# Side-chain swaps in a minibinder against TsaE

Our target is TsaE from the Parcubacteria group, a protein involved in making the threonylcarbamoyladenosine modification of tRNA. The site we are looking at combines several strands with a neighboring helix and loops, offering hydrophobic side chains, exposed backbone and charged groups.

Here is the target: MEYLTNSAEGTKTAAKKIIIKLLKRPHQGALVLVLVGELGAGKTTFVQGLAKTLGVKEKILSPTFVIQKRFMIYDLRFKNKFKNLYHLDCYRIENAKNLAGLGLEEILKDKKNLVVIEWAERVANILPADTVWLNFQHKGGDKRKITI

And here is our starting binder, 94 residues long: MKLSDVRRRLEEWLAENGATLEKIVENKGNSEEDGELYERSAFVATFRYYGPGKLPKDESGRELKKRLRATRAEVFYLREKNYLVRLVYNRRLN

Predicted structure:
Amino acid sequence: MEYLTNSAEGTKTAAKKIIIKLLKRPHQGALVLVLVGELGAGKTTFVQGLAKTLGVKEKILSPTFVIQKRFMIYDLRFKNKFKNLYHLDCYRIENAKNLAGLGLEEILKDKKNLVVIEWAERVANILPADTVWLNFQHKGGDKRKITI
Amino acid sequence: MKLSDVRRRLEEWLAENGATLEKIVENKGNSEEDGELYERSAFVATFRYYGPGKLPKDESGRELKKRLRATRAEVFYLREKNYLVRLVYNRRLN
Repeated sequence: MEYLTNSAEGTKTAAKKIIIKLLKRPHQGALVLVLVGELGAGKTTFVQGLAKTLGVKEKILSPTFVIQKRFMIYDLRFKNKFKNLYHLDCYRIENAKNLAGLGLEEILKDKKNLVVIEWAERVANILPADTVWLNFQHKGGDKRKITI
Repeated sequence: MKLSDVRRRLEEWLAENGATLEKIVENKGNSEEDGELYERSAFVATFRYYGPGKLPKDESGRELKKRLRATRAEVFYLREKNYLVRLVYNRRLN
């Protein structure tokens, strides 16, 4: 599936459409989304749109030096299926000790969690096989492409 | 398909395309779609590209899907000269 967007609002709308479709799919553990793309390709805007759709009350910022942030999900459509949104930036994960300190394996096993991961290559070995991988491309100007 | 077979075939393709494998891992699991049960293996590999410009990701994905006989093959640009490829193999468990 491909989504072409021409603005931040378009990217947020794409995030809404994508999560509504993914919600209908069966999953055994957490619903895991991996975001891959260069800086400025729309990843943060996508997470902002996702969080808005889920009824997250906090403002979404890039998790620069904070590896993991947890947010409560309040939207009536989603809160019975998902309790938490986890936003992870795995850039600084170096070894198994770092992973154990995060509790990531336990987070991934819990069906009530929706997990969004950036820089996932360092944790790829523990991700579920049904992880959803999204590619973000800058297409010039305000244009972005999201591929699933 | 075994990790060793996937690694070998991927390394051959990478060598032909000016790239070198850095890391490969395998994730296994079962999935269900429309009441059908599937065994899914996902191989995630990182590699470094030494050729001119950027690797043509869509064409490379199509080539890798065919050559490695994957159900799905996707190439991602990470940064600088670093790329990631995800290869998915589904087998129905009926």

The binder lays its four strands against the target, around Val36, Glu121, Trp133 and the loop carrying Ala129. Every structure and binding effect we discuss comes from computed models of the complex, not from measurement. Each step makes one swap in the best design so far, which we call the reference.

## E74Y

We begin on the binder's third strand, where replacing Glu74 with tyrosine greatly reduces predicted binding. The glutamate only grazes target Ile148, and the tyrosine variant cannot be placed on the target with confidence. So faint a contact does not explain so large a loss. We keep glutamate.

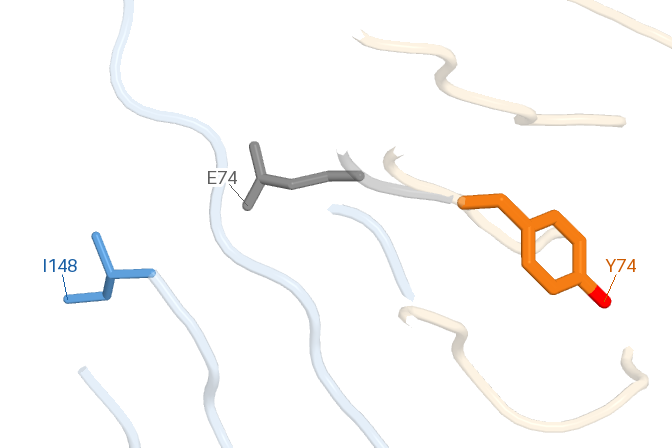
E74Y laid onto the earlier design's pose near target Ile148, with the old side chain in gray, the new in orange and the target in blue. Here and below, any dashes link polar atoms that lie close in one sampled model; the description keeps to bonds found in a majority of the models.

## S31V

On the first strand, swapping Ser31 for valine is predicted to stabilize the complex greatly. Serine has no lasting partner, whereas valine rests against target Ala129 and Asp130. Valine suits a strand, and its methyl groups probably give this loop a better surface to lie on. Elsewhere, binder Thr46 meets target Glu121, while binder Arg86 loses its hydrogen bond to the Ala129 backbone. This becomes the reference.

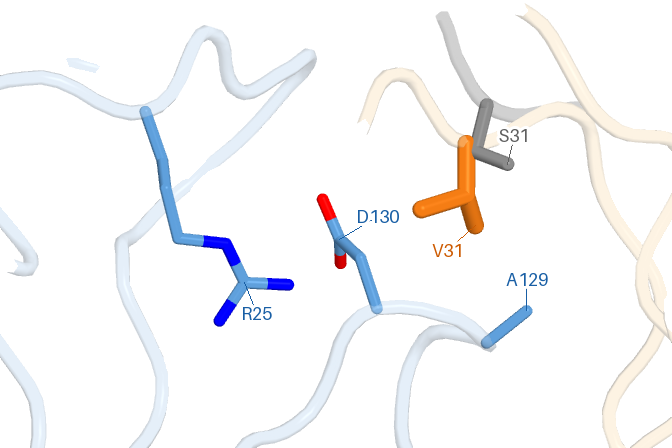
S31V with target Arg25, Ala129 and Asp130.

## L78F

Now Leu78, on the third strand, becomes phenylalanine, and predicted binding is sharply reduced. Leucine lies against target Glu121, and the ring reaches Trp119 as well. Binder Arg79 gains a salt bridge to Glu121 but leaves target Tyr91, and binder Thr46 loses Glu121. The ring may be unsettling its neighbors, and leucine stays.

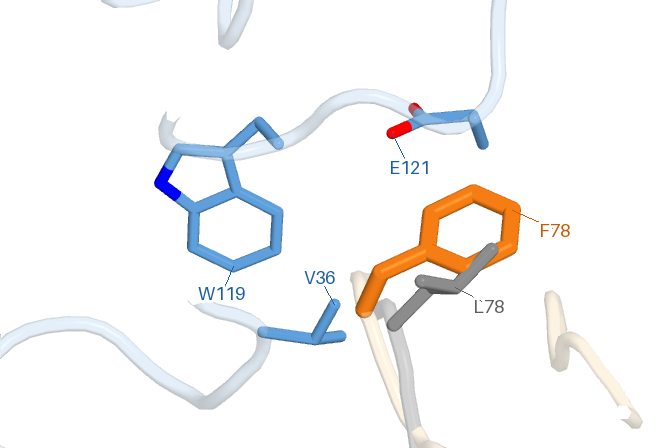
L78F with target Val36, Trp119 and Glu121.

## R86F

Phenylalanine in place of Arg86, on the fourth strand, is predicted to destabilize the complex severely. In the reference, arginine leans on target Trp133; the variant has no reliable docking arrangement. An aromatic ring can pair well with tryptophan, but apparently cannot stand in for this long, polar side chain. Arginine remains.

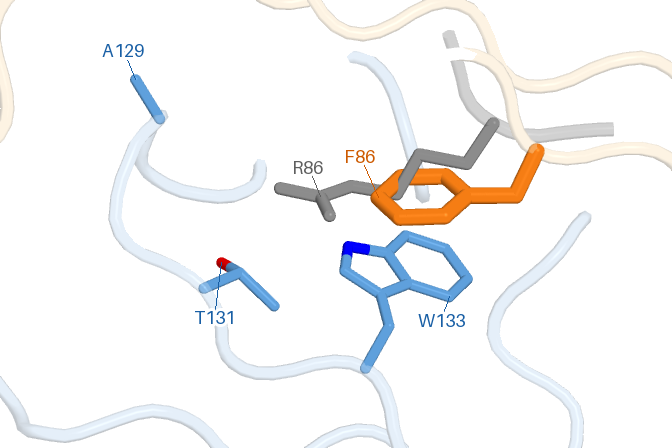
R86F with target Ala129, Thr131 and Trp133.

## T46S

Trimming Thr46 to serine on the second strand greatly reduces predicted binding. Threonine touches target Glu121, and serine, just one methyl smaller, makes no consistent contact. New interactions with target Asn135 and Lys145 appear elsewhere but do not compensate. The methyl probably helps both packing and strand formation, and we keep it.

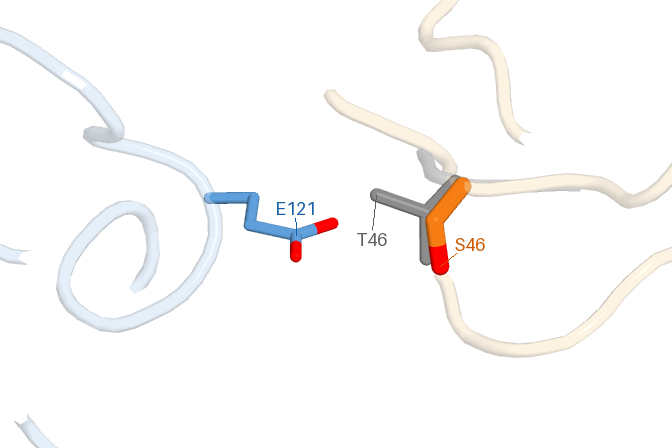
T46S beside target Glu121.

## R86K

Back on the fourth strand, Arg86 becomes lysine, and predicted binding is heavily reduced. Where arginine sits against target Trp133, the lysine variant yields no trustworthy placement. Positive charge alone seems insufficient, which points to arginine's reach or its flat guanidinium group. The reference stands.

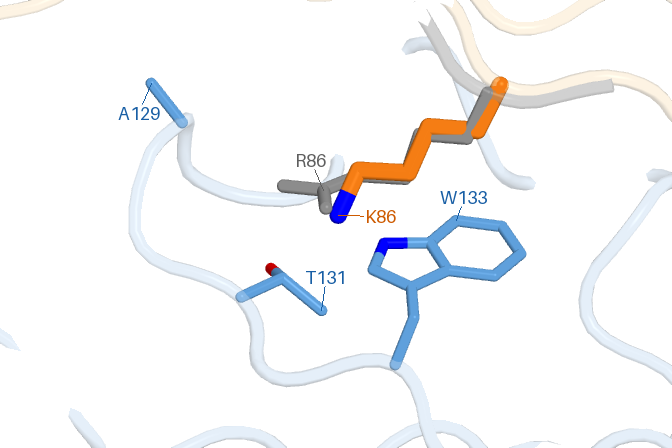
R86K with target Ala129, Thr131 and Trp133.

## K57I

In the binder's second helix, changing Lys57 to isoleucine improves predicted binding. A hydrogen bond to target Gln137 gives way to packing against the same residue. Next door, binder Asp58 now hydrogen-bonds to Gln137 and forms salt bridges with target Lys139 and Lys145, although binder Arg79 loses target Tyr91. The benefit may come partly from positioning that aspartate. We carry Ile57 forward with Val31.

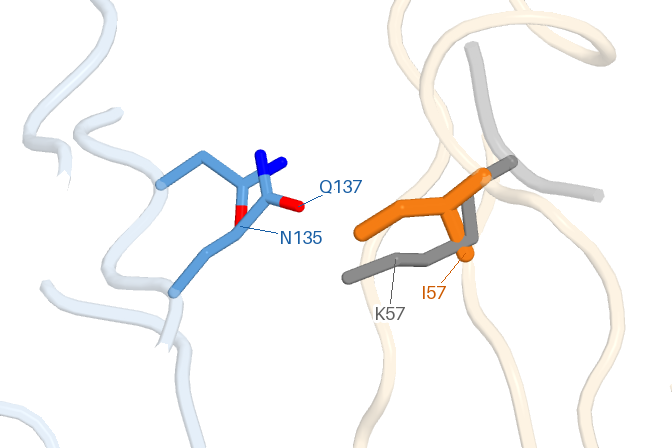
K57I with target Asn135 and Gln137.

## K28G

Swapping Lys28 for glycine on the first strand leaves predicted binding essentially unchanged. Either residue only brushes target Ala129, so the lysine side chain probably contributes little to the interface. The reference keeps it.

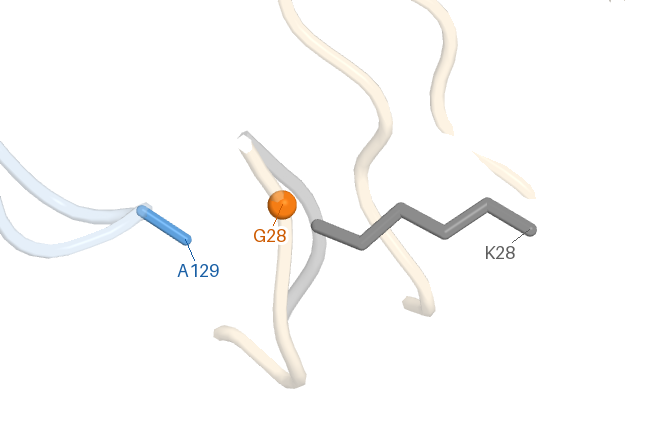
K28G beside target Ala129.

## G29M

One position along, Gly29 becomes methionine, with predicted binding about unchanged. Glycine scarcely reaches target Ala129, while methionine spreads across Gln28, Pro128, Ala129 and Asp130. Other binder residues also gain contacts with Ala129, but Val31 loses its own, and Asn27 loses a hydrogen bond to the backbone of target Ala124. Gains and losses seem to cancel, and the swap is left behind.

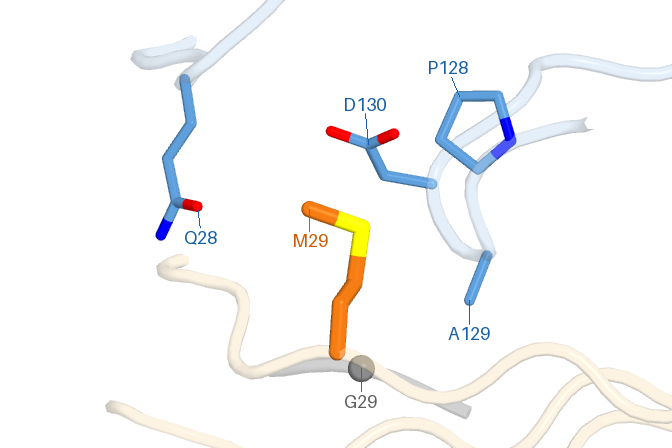
G29M with target Gln28, Pro128, Ala129 and Asp130.

## E32F

Putting phenylalanine in place of Glu32, also on the first strand, is predicted to destabilize the complex. Both side chains contact target Pro26, so the ring finds no new partner. Binder Asn27 gains packing on target Ala129 but loses its bond to the Asn125 backbone, and binder Ile57 and Asp58 let go of target Gln137. Perhaps the binder shifts as a whole. We retain glutamate.

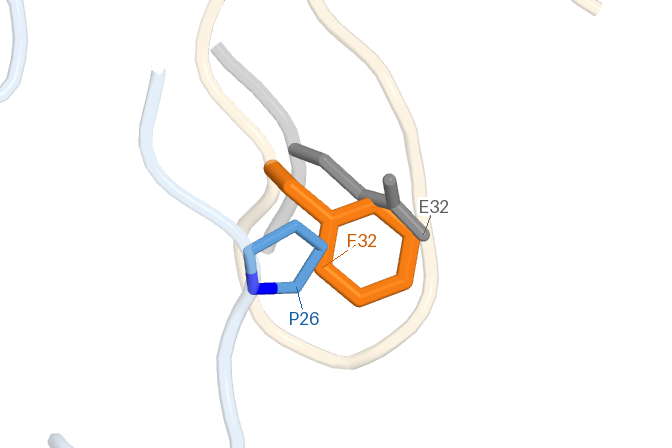
E32F beside target Pro26.

## V75S

On the third strand, serine replaces Val75, and predicted binding is effectively unchanged. Both residues hydrogen-bond to target Asn135 through their own backbone, which plausibly explains the tolerance. Binder Glu74 picks up contacts with Asn135 without evident benefit. Valine stays.

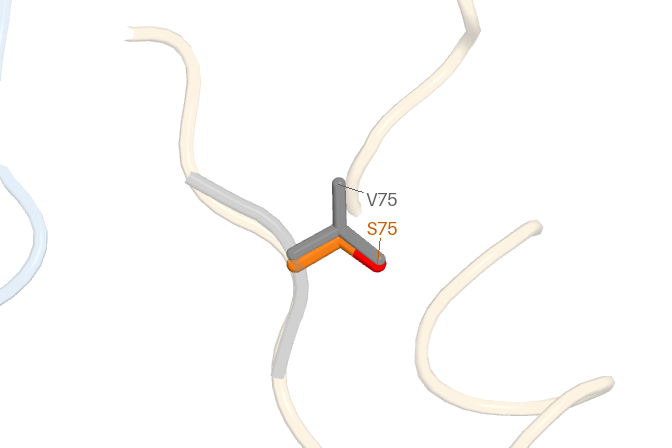
V75S, with no target residue near enough to be drawn.

## L84I

Exchanging Leu84 for isoleucine on the fourth strand is predicted to stabilize the complex. Leucine contacts target Glu121 and Trp133; isoleucine keeps both and adds Val36. The two are the same size, so the branching probably fits better.

Around it, binder Glu33 forms a salt bridge with target Arg25, binder Leu78 reaches target Trp119, and binder Arg86 bonds to the backbone of target Thr131. Binder Asn27 gives up its bond to target Asn125. This step gives us a new reference.

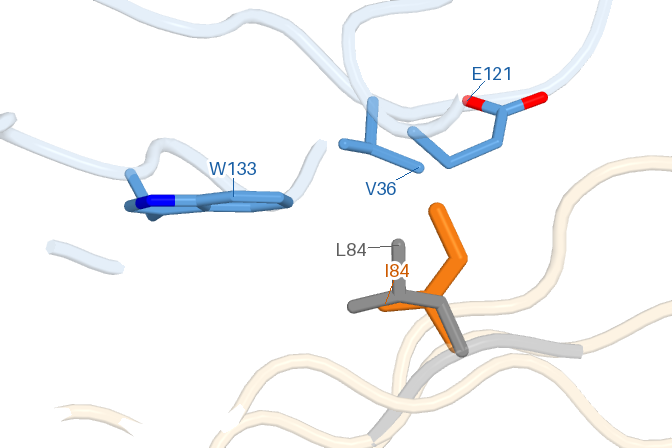
L84I with target Val36, Glu121 and Trp133.

## G29T

Threonine in place of the first strand's Gly29 reduces predicted binding. It contacts target Ala129 and Asp130, a loop that glycine hardly touches. Binder Ala42 and Arg86 gain contacts with Ala129, but Val31 loses its packing there and Arg40 its hydrogen bond, while Glu32 leaves target Pro26. As with methionine, a side chain here seems to compete with its neighbors, this time at a net cost. Glycine remains.

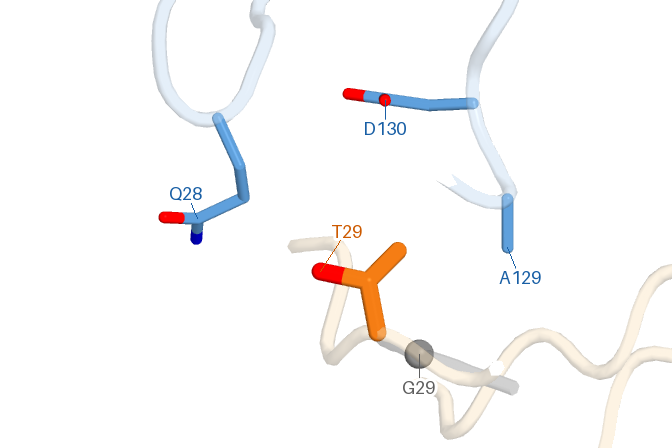
G29T with target Gln28, Ala129 and Asp130.

## R86M

When the fourth strand's Arg86 becomes methionine, predicted binding is greatly reduced. Methionine still lies against target Trp133, but the hydrogen bond to the Thr131 backbone disappears, as does binder Arg40's bond to target Ala129. Taken with phenylalanine and lysine, this suggests the position needs arginine's combination of shape and hydrogen-bond donors. We keep arginine.

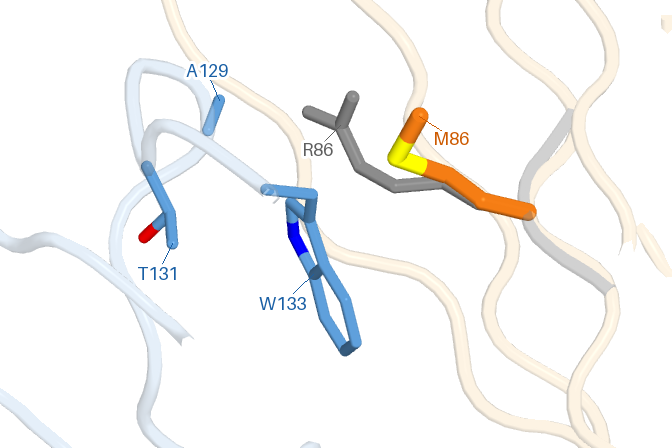
R86M with target Ala129, Thr131 and Trp133.

## L78H

Histidine at the third strand's Leu78 is predicted to destabilize the complex. It preserves contact with target Trp119 and Glu121 and adds a hydrogen bond to the latter, while binder Asn27 regains its bond to target Asn125. Yet the salt bridges from binder Glu33 to target Arg25 and from binder Asp58 to target Lys139 break. Like phenylalanine, this ring may disturb how the binder sits. Leucine stays.

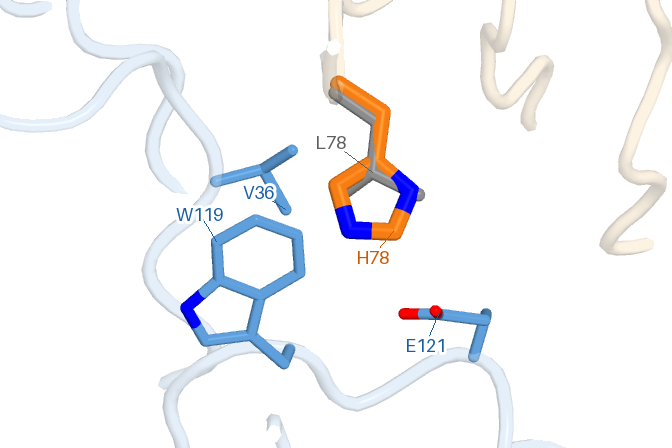
L78H with target Val36, Trp119 and Glu121.

## S31V + K57I + L84I

The best design of the series carries S31V + K57I + L84I. Its predicted binding is greatly improved over the start, and its interface is modelled with confidence.

Here is its sequence: MKLSDVRRRLEEWLAENGATLEKIVENKGNVEEDGELYERSAFVATFRYYGPGKLPIDESGRELKKRLRATRAEVFYLREKNYIVRLVYNRRLN

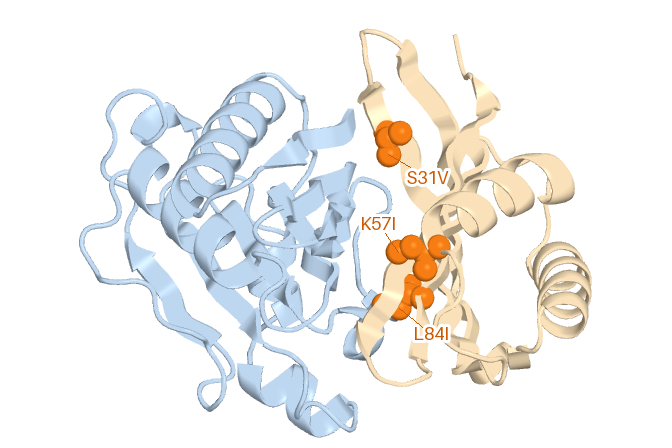
The whole complex, with the target in pale blue, the binder in pale orange and the side chains of S31V + K57I + L84I as orange spheres.

So what does this target want from a binder? The predictions favor compact, branched side chains for packing: Val31 on the target's Ala129 loop, Ile57 on target Gln137, and Ile84 over target Val36 and Trp133, a patch that binder Phe76 also covers. Beside target Glu121, they prefer binder Thr46 and Leu78.

Among polar residues, they strongly favor arginine at binder position 86, against target Trp133 and the Thr131 backbone. The best model also pairs binder Glu33 and Asp58 with the target's positive charges, and bonds binder Asn27 and Arg40 to its backbone, though no swap tests those positions directly.

The predictions argue against rings at binder positions 32, 74 and 78, and against trimming Thr46. They tolerate glycine at 28 and serine at 75, but show no benefit from the larger residues tried at 29. On this surface, an added contact seems worth having only when the rest of the interface largely holds.